# Shaping an antibody against a UPF0102 protein

The target is the UPF0102 protein B5E58_01650 from Eubacteriales. Its site combines an N-terminal helix, carrying both charged and hydrophobic side chains, with a strand near the C-terminus and the loop leading into it.

Target sequence: MENNNIGSFGEDVTERQLLKKGYEILKRNFRKKCGEIDIIAKKDDTIAFVEVKTRINPVMGLPREAVDIRKQKHIKDTAMLYISENQFYDTNFRFDVAEVMILDKNVYFNYIENAFF

Starting antibody Fv: VH: QVQLQQSGPRLVRPSQTLSLTCAISGDSITAKSVSWSWIRQSPSRGLEWLGRTYYRSRWYNDYAVSVKSRITVNPDTSRNQFTLQLNSVTPEDTALYYCARMPSYTDDVVFSTGHYWGQGTLVTVSS VL: QSALTQPASVSGSPGQSITISCTGTSSDIGKYDDVNWYQQHPDKAPKVLLYEYLIRGSGVSSRFSGSKSGNTASLTISGLQAEDQADYHCSSTAGGNYWVFGGGTKLTVL

Here is the predicted structure of the unmutated complex.
Amino acid sequence: MENNNIGSFGEDVTERQLLKKGYEILKRNFRKKCGEIDIIAKKDDTIAFVEVKTRINPVMGLPREAVDIRKQKHIKDTAMLYISENQFYDTNFRFDVAEVMILDKNVYFNYIENAFF
Amino acid sequence: QVQLQQSGPRLVRPSQTLSLTCAISGDSITAKSVSWSWIRQSPSRGLEWLGRTYYRSRWYNDYAVSVKSRITVNPDTSRNQFTLQLNSVTPEDTALYYCARMPSYTDDVVFSTGHYWGQGTLVTVSS
Amino acid sequence: QSALTQPASVSGSPGQSITISCTGTSSDIGKYDDVNWYQQHPDKAPKVLLYEYLIRGSGVSSRFSGSKSGNTASLTISGLQAEDQADYHCSSTAGGNYWVFGGGTKLTVL
Repeated sequence: MENNNIGSFGEDVTERQLLKKGYEILKRNFRKKCGEIDIIAKKDDTIAFVEVKTRINPVMGLPREAVDIRKQKHIKDTAMLYISENQFYDTNFRFDVAEVMILDKNVYFNYIENAFF
Repeated sequence: QVQLQQSGPRLVRPSQTLSLTCAISGDSITAKSVSWSWIRQSPSRGLEWLGRTYYRSRWYNDYAVSVKSRITVNPDTSRNQFTLQLNSVTPEDTALYYCARMPSYTDDVVFSTGHYWGQGTLVTVSS
Repeated sequence: QSALTQPASVSGSPGQSITISCTGTSSDIGKYDDVNWYQQHPDKAPKVLLYEYLIRGSGVSSRFSGSKSGNTASLTISGLQAEDQADYHCSSTAGGNYWVFGGGTKLTVL
């Protein structure tokens, strides 16, 4: 199994950028039968459930793709399990998207808070 | 794919000038977000960064303090290569010399992918 | 003087986890996130394992991970394998214009 796939790279980049923004990384690749969450991070009183999207040499100016409704449900169901397992009763929660773009050997990062509800 | 190919003499007499060339393929020597370095390795000192050249509207150089008085790194855009010149060498300059492509960030770039190293050239300084 | 400090050697048995430290100052590792880790097998050029202290390079196993706290960066190798036996180096920018390396760590797999 290749360990250098584009998804793993995008998650490493995202973790680095979240740490720079003052987040604590609680978990990566949290998987349950109902779905998976790429990164779970905390800053202040908020836990962010982060979906990471990585694109290589995208066409400039294209609109961002939303997380489809079925994937949103899987992420939300999986987040509920994480909250329950760790007993986070008085914590705010947020669903975010991190975009990692690789263009001509350069890496760019864009972070979208509250990408869906 | 970026490749760095080194060439130059492997034996240099004390007090002479050590000269090495690094040819670049798969990238331009004027590429933004990167710089072009010389690094050497010896048993006694390990890896030692010597200096770099890079292009940002004009050519810039940075040199390690330990060699600053003796080193020159010159770009050659027409041949897409860069050279190391180290003057007044002594046996303590005997080392395995590498050229390398290394990141040099701009405001909107997180980093450039890929550090690329040349194959290495063992240079012996001896009478 | 501005060299980064690494242990001279580390050893471990197959399947174990080991950690290699790289300690600098508040003027390099403590200030900048441009910390790289390199693996070097005998008679080979160094190969980048990690960029920005934690970002894995191309083809690098998930068994390799990195972290940084204060003036110390750490490389962790989990599930140690025979082919991990090599020299490991760290580097950091110092003052934005210069690069410094650690002294290197020889990893022996018992």

Antibody residues are marked VH or VL and numbered sequentially along each chain. Every structure and binding outcome here comes from computation rather than experiment.

At the start, CDR-H3 forms backbone hydrogen bonds with target K105 and V107, while CDR-L1 and CDR-L2 meet the helix around target D12 and R16. Each mutant is built on and compared with the working design, the best one so far.

## The heavy-chain loops and their light-chain neighbors

Problem: What do VH K32N in CDR-H1, VH S104E in CDR-H3 and VL G95D in CDR-L3 do together?

Solution: Computed binding goes up, and all three enter the working design. VH K32 only grazes target N106, and none of the new residues makes a lasting contact, although VH D27 now rests against target K105. The added negative charge may suit the site's basic residues, but no single edit can be credited.

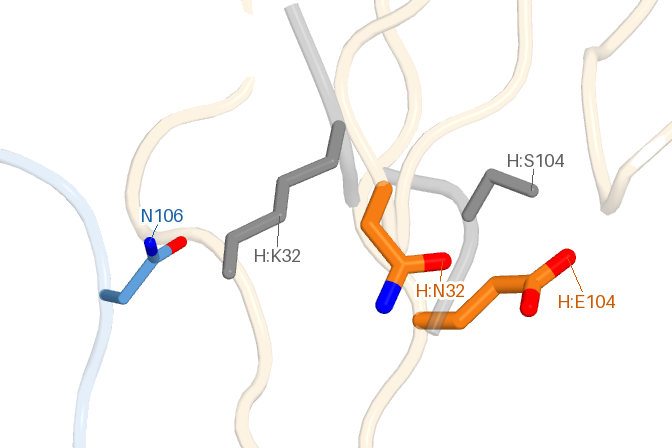
VH K32N and VH S104E with target N106, showing old side chains in gray, new ones in orange and target residues in blue. In every panel, a dashed line is a polar contact in that particular model; the text follows the consensus of the predictions, so the two can differ.

Problem: How does VH S33Y in CDR-H1 fare with VH V109G in CDR-H3?

Solution: The pair is predicted to be harmless but no help, so the working design stands. The tyrosine reaches target N106, which serine does not, while VH position 109 stays at the fringe of the interface with either residue.

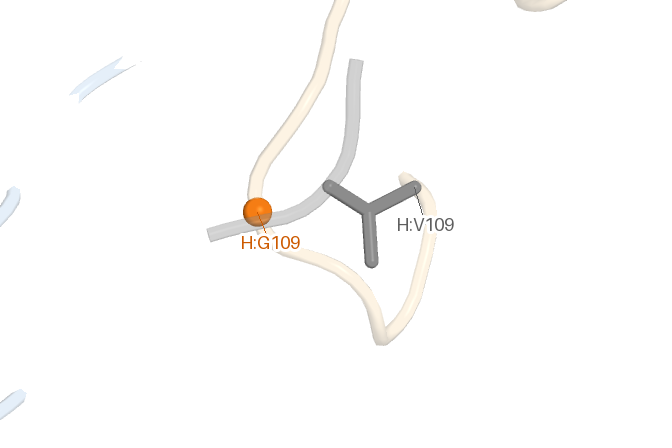
VH V109G, with no target residue near enough to draw.

Problem: What follows from VH V110S in CDR-H3 and VL D33Q in CDR-L1?

Solution: Computed binding drops sharply. In the working design, VH V110 lies against target N106 and Y108, and VL D33 forms a salt bridge with target R16. Removing both hydrophobic surface and a charge is a plausible cause, but the mutant cannot be placed reliably on the target.

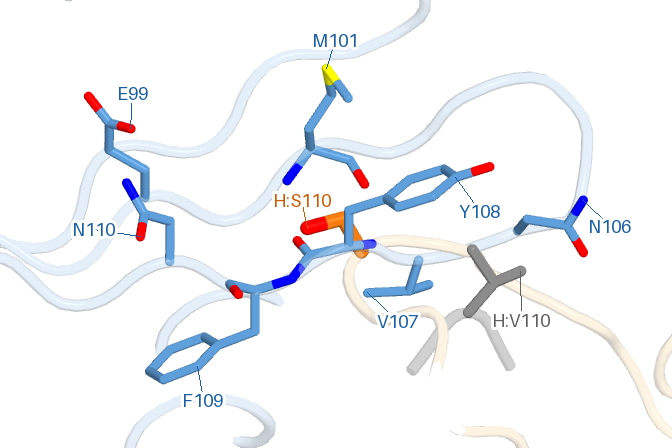
VH V110S overlaid on the working design's pose, near target N106, V107, Y108 and F109.

Problem: What about VH D27E in CDR-H1, VH S112D in CDR-H3 and VL Y53F in CDR-L2?

Solution: The calculation disfavors them. VH E27 gains a salt bridge with target K105, which VH D112 only brushes, and the VL ring shifts from target R16 to L19. Meanwhile VH V110 leaves target Y108, and VH F111 loses its packing and backbone hydrogen bond with target V107. The looser hold on the strand probably outweighs the new charge pair.

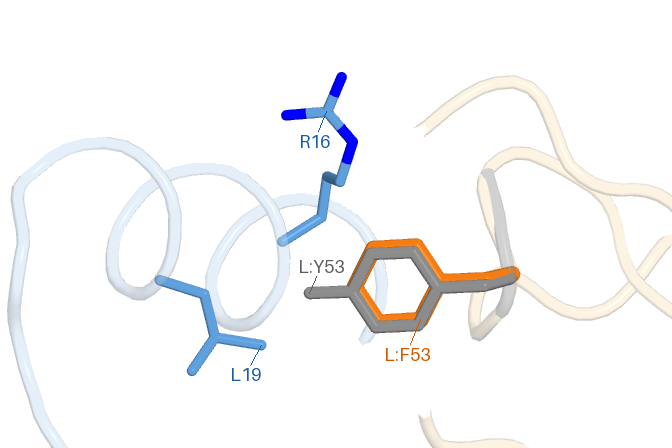
VL Y53F beside target R16 and L19.

Problem: How does the complex respond to VH G26R in CDR-H1 and VH D108I in CDR-H3?

Solution: The edits are predicted to destabilize it severely, leaving no trustworthy pose. Beforehand, the VH G26 backbone hydrogen-bonds to target K105, and VH D108 skims target Q17 and F109. Bulk in place of glycine may disturb CDR-H1, though the isoleucine could also be responsible.

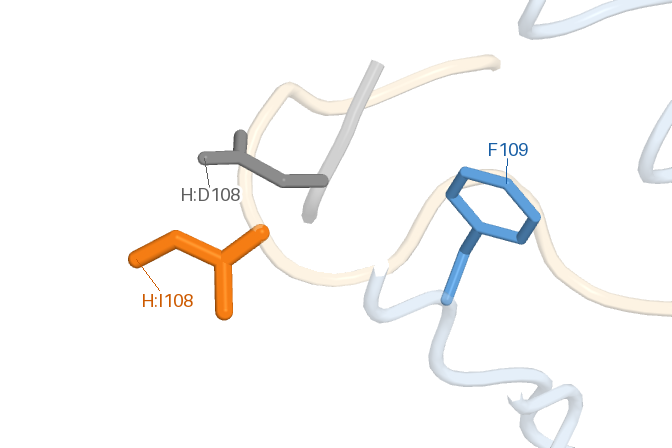
VH D108I overlaid on the working design's pose, beside target F109.

Problem: What happens when VH D107S in CDR-H3 joins VL E52L and VL L54I in CDR-L2?

Solution: This mutant is strongly disfavored by the calculation, and its placement is uncertain. It removes the acid that pairs VL E52 with target R16 and reshapes VL L54, which fits against target D12, E15 and R16. Since VH D107 only just reaches target K20, the VL edits seem the likelier cause.

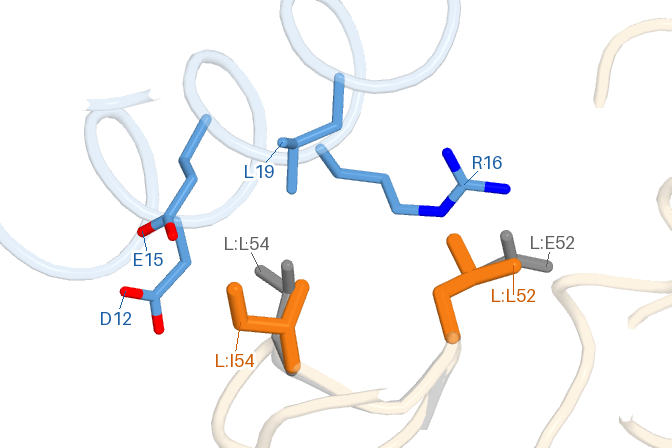
VL L54I and VL E52L overlaid on the working design's pose, with target D12, E15, R16 and L19.

## Around the middle of CDR-H3

Problem: What does VH V109G do when paired with VL T93K in CDR-L3?

Solution: The combination is predicted to be helpful, and both edits are carried forward. VH position 109 trades a faint contact with target V107 for one with Q17, and VL position 93 has no stable contact before or after. These contacts do not explain the gain.

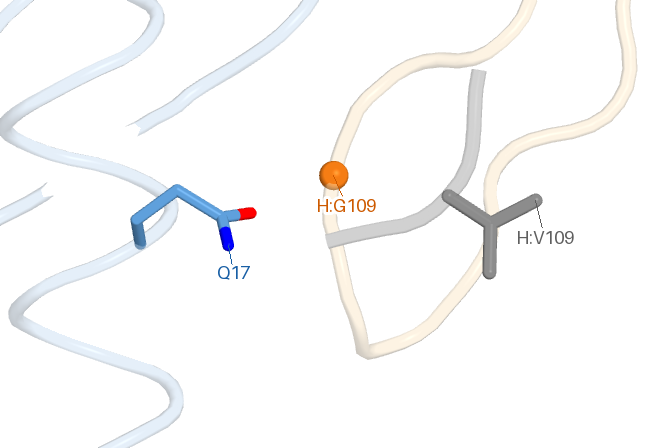
VH V109G near target Q17, with the earlier binder overlaid on the new pose.

Problem: Where do VH D27S and VH V110I take the design?

Solution: Computed binding falls steeply. Valine only brushes target V107 and Y108, whereas isoleucine nestles against Q17 and V107 and makes a backbone hydrogen bond to the latter. However, VH positions 2, 26 and 27 all lose target K105, which ends up near the like-charged VH R101. That disruption may cost more than the isoleucine offers.

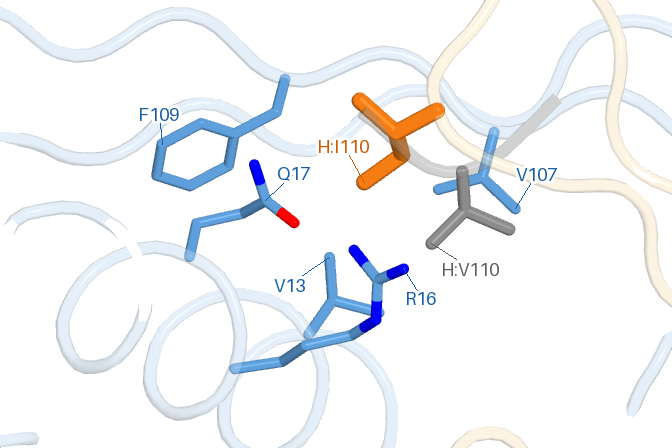
VH V110I among target V13, R16, Q17, V107 and F109.

Problem: What is the effect of VH F111I in CDR-H3 with VL L54K?

Solution: They are predicted to be very harmful, and no dependable pose emerges. In the working design, VH F111 lightly touches target K105, N106 and V107, while VL L54 sits on the helix. Lysine may fit poorly beside target R16, and losing the aromatic ring may unsettle CDR-H3.

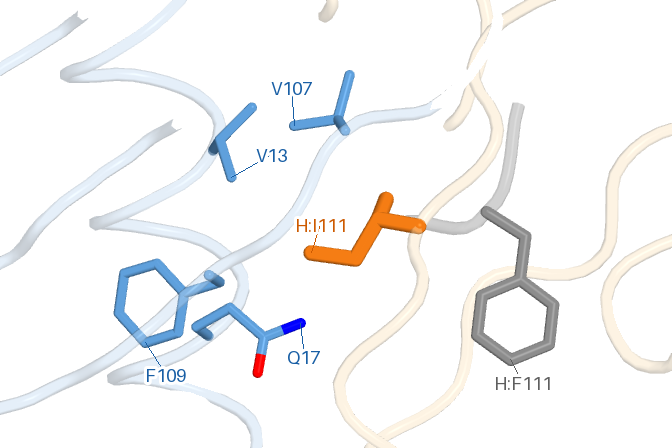
VH F111I with target V13, Q17, V107 and F109.

Problem: How do two tyrosines, VH G26Y and VL D33Y, compare with the working design?

Solution: The calculation heavily disfavors them. VH Y26 keeps the backbone hydrogen bond to target K105, but VL Y33 leans on target K20 and gives up the salt bridge with R16. VH D107 loses its own bridge to target K20, and VH T113 leaves target F9. The two missing charge pairs likely contribute.

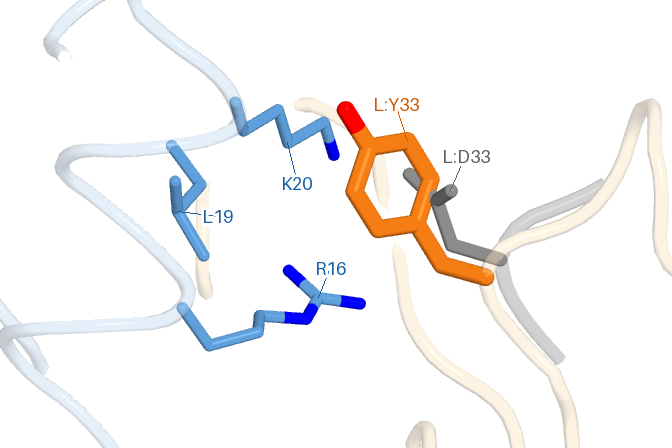
VL D33Y beside target R16, L19 and K20.

## The hydrophobic patch and the helix face

Problem: What comes of combining VH S33Y with VH T113I in CDR-H3?

Solution: These edits are predicted to stabilize the complex, and both join the working design. The tyrosine again meets target N106. Isoleucine gives up threonine's side-chain hydrogen bond to target K105 but keeps the backbone one, and adds target I102 to its contacts with F9 and V107. A nonpolar side chain plausibly suits this patch, although neither edit is tested alone.

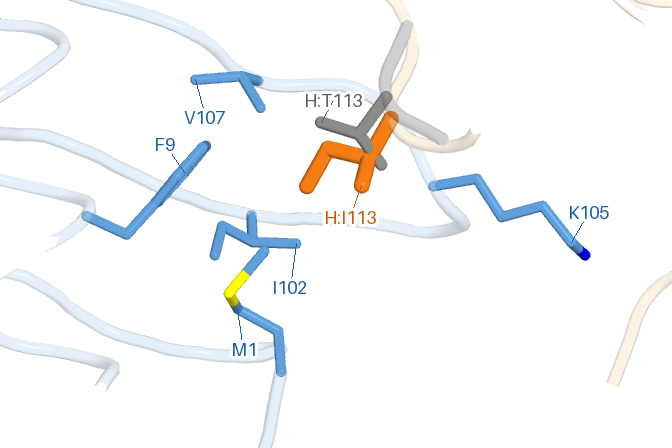
VH T113I among target M1, F9, I102, K105 and V107.

Problem: How do VH Y105G and VH I113Y, both in CDR-H3, perform?

Solution: Computed binding goes down. VH position 105 has no lasting contact either way. VH Y113 retains target F9 and V107 and reaches M1 and K105, but loses I102, suggesting that the ring fits the patch less well. Elsewhere, VH G109 gains a backbone hydrogen bond with target F109, while VL R56 loses its bond to target S8.

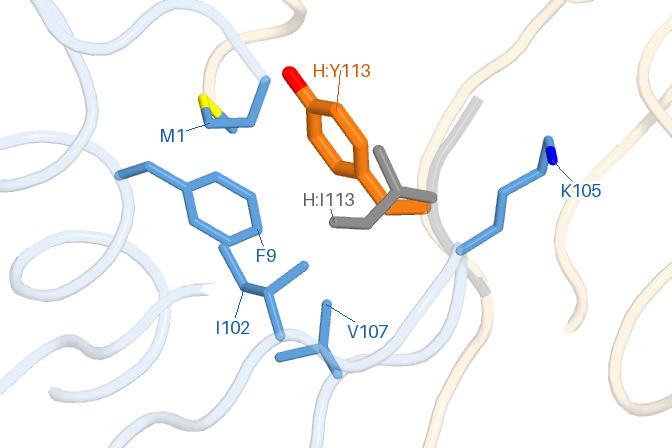
VH I113Y with target M1, F9, I102, K105 and V107.

Problem: What do the phenylalanines of VL D33F and VL L54F bring?

Solution: They are predicted to destabilize the complex greatly. VL F54 keeps leucine's neighbors, and VL F33 spreads across target R16, L19 and K20 but cannot form a salt bridge. VH I113 also loses target I102, and VL I55 loses target V13. Aromatic bulk appears a poor substitute for charge pairing and a close fit.

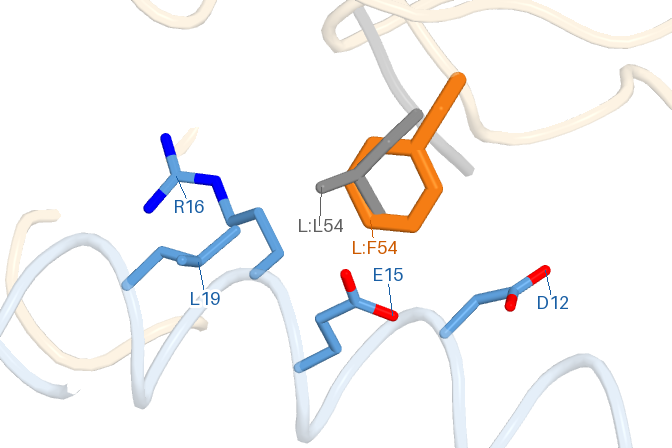
VL L54F beside target D12, E15, R16 and L19.

Problem: What happens with VH Y33N and VL L54Y?

Solution: Computed binding plunges, and the mutant has no reliable pose. The edits remove the ring that covers target N106 and put a larger residue where leucine meets target D12, E15 and R16. Either change could account for the loss.

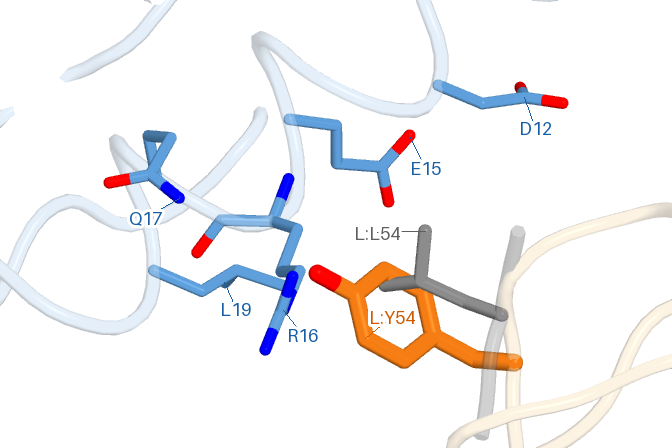
VL L54Y with target D12, E15, R16, Q17 and L19.

Problem: How do two glutamates in CDR-H3, VH R101E and VH I113E, fare?

Solution: The pair is predicted to be harmful. VH R101 hardly reaches target K105, whereas VH E101 forms a salt bridge with it, as does VH D27. Yet VH G26 loses its hydrogen bond to that lysine, and VH E113 leaves target F9, I102 and V107 for M1 and K105. The new charge pairs apparently cannot repay the lost hydrophobic packing.

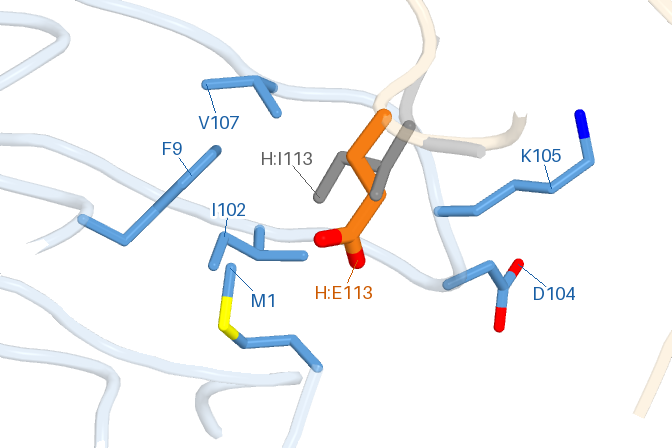
VH I113E near target M1, F9, I102, K105 and V107.

## The whole interface

The best design is the mutant that adds VH S33Y and VH T113I to the earlier VH K32N, VH S104E, VH V109G, VL T93K and VL G95D. Its computed binding is far better than the start's, and its interface is predicted with confidence.

Final sequence: VH: QVQLQQSGPRLVRPSQTLSLTCAISGDSITANYVSWSWIRQSPSRGLEWLGRTYYRSRWYNDYAVSVKSRITVNPDTSRNQFTLQLNSVTPEDTALYYCARMPEYTDDGVFSIGHYWGQGTLVTVSS VL: QSALTQPASVSGSPGQSITISCTGTSSDIGKYDDVNWYQQHPDKAPKVLLYEYLIRGSGVSSRFSGSKSGNTASLTISGLQAEDQADYHCSSKADGNYWVFGGGTKLTVL

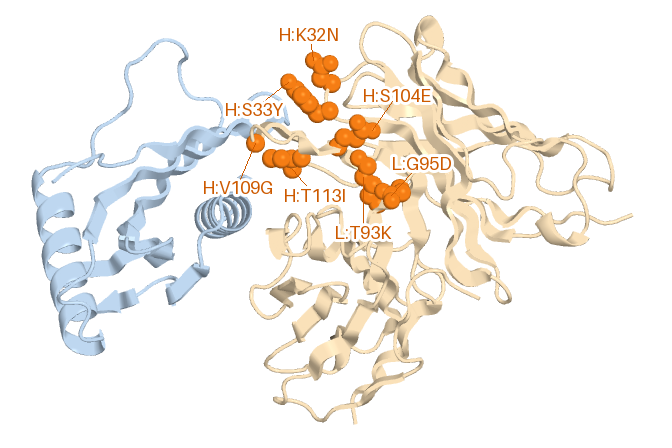
The final complex, with the target pale blue, the binder pale orange and side chains that differ from the start as orange spheres.

Along the helix, the predictions favor complementary charges: acidic VL D33 and VL E52 at target R16, acidic VH D107 at target K20, and basic VL R56 at target D12. Aliphatic VL L54 and VL I55 supply packing between them.

Along the strand, they favor backbone hydrogen bonds supported by hydrophobic side chains, with VH V110 on target Y108, VH F111 on target F9, V13 and V107, and VH I113 on target F9, I102 and V107. Aromatic VH Y33 covers target N106, while VH V2, VH G26 and VH D27 surround target K105.

Because every mutant combines edits, lessons about single positions remain inferences. Still, the predictions argue against neutralizing the acids at target R16, replacing VL L54, VH V110 or VH F111, enlarging VH G26, or putting an acid or a large ring at VH position 113.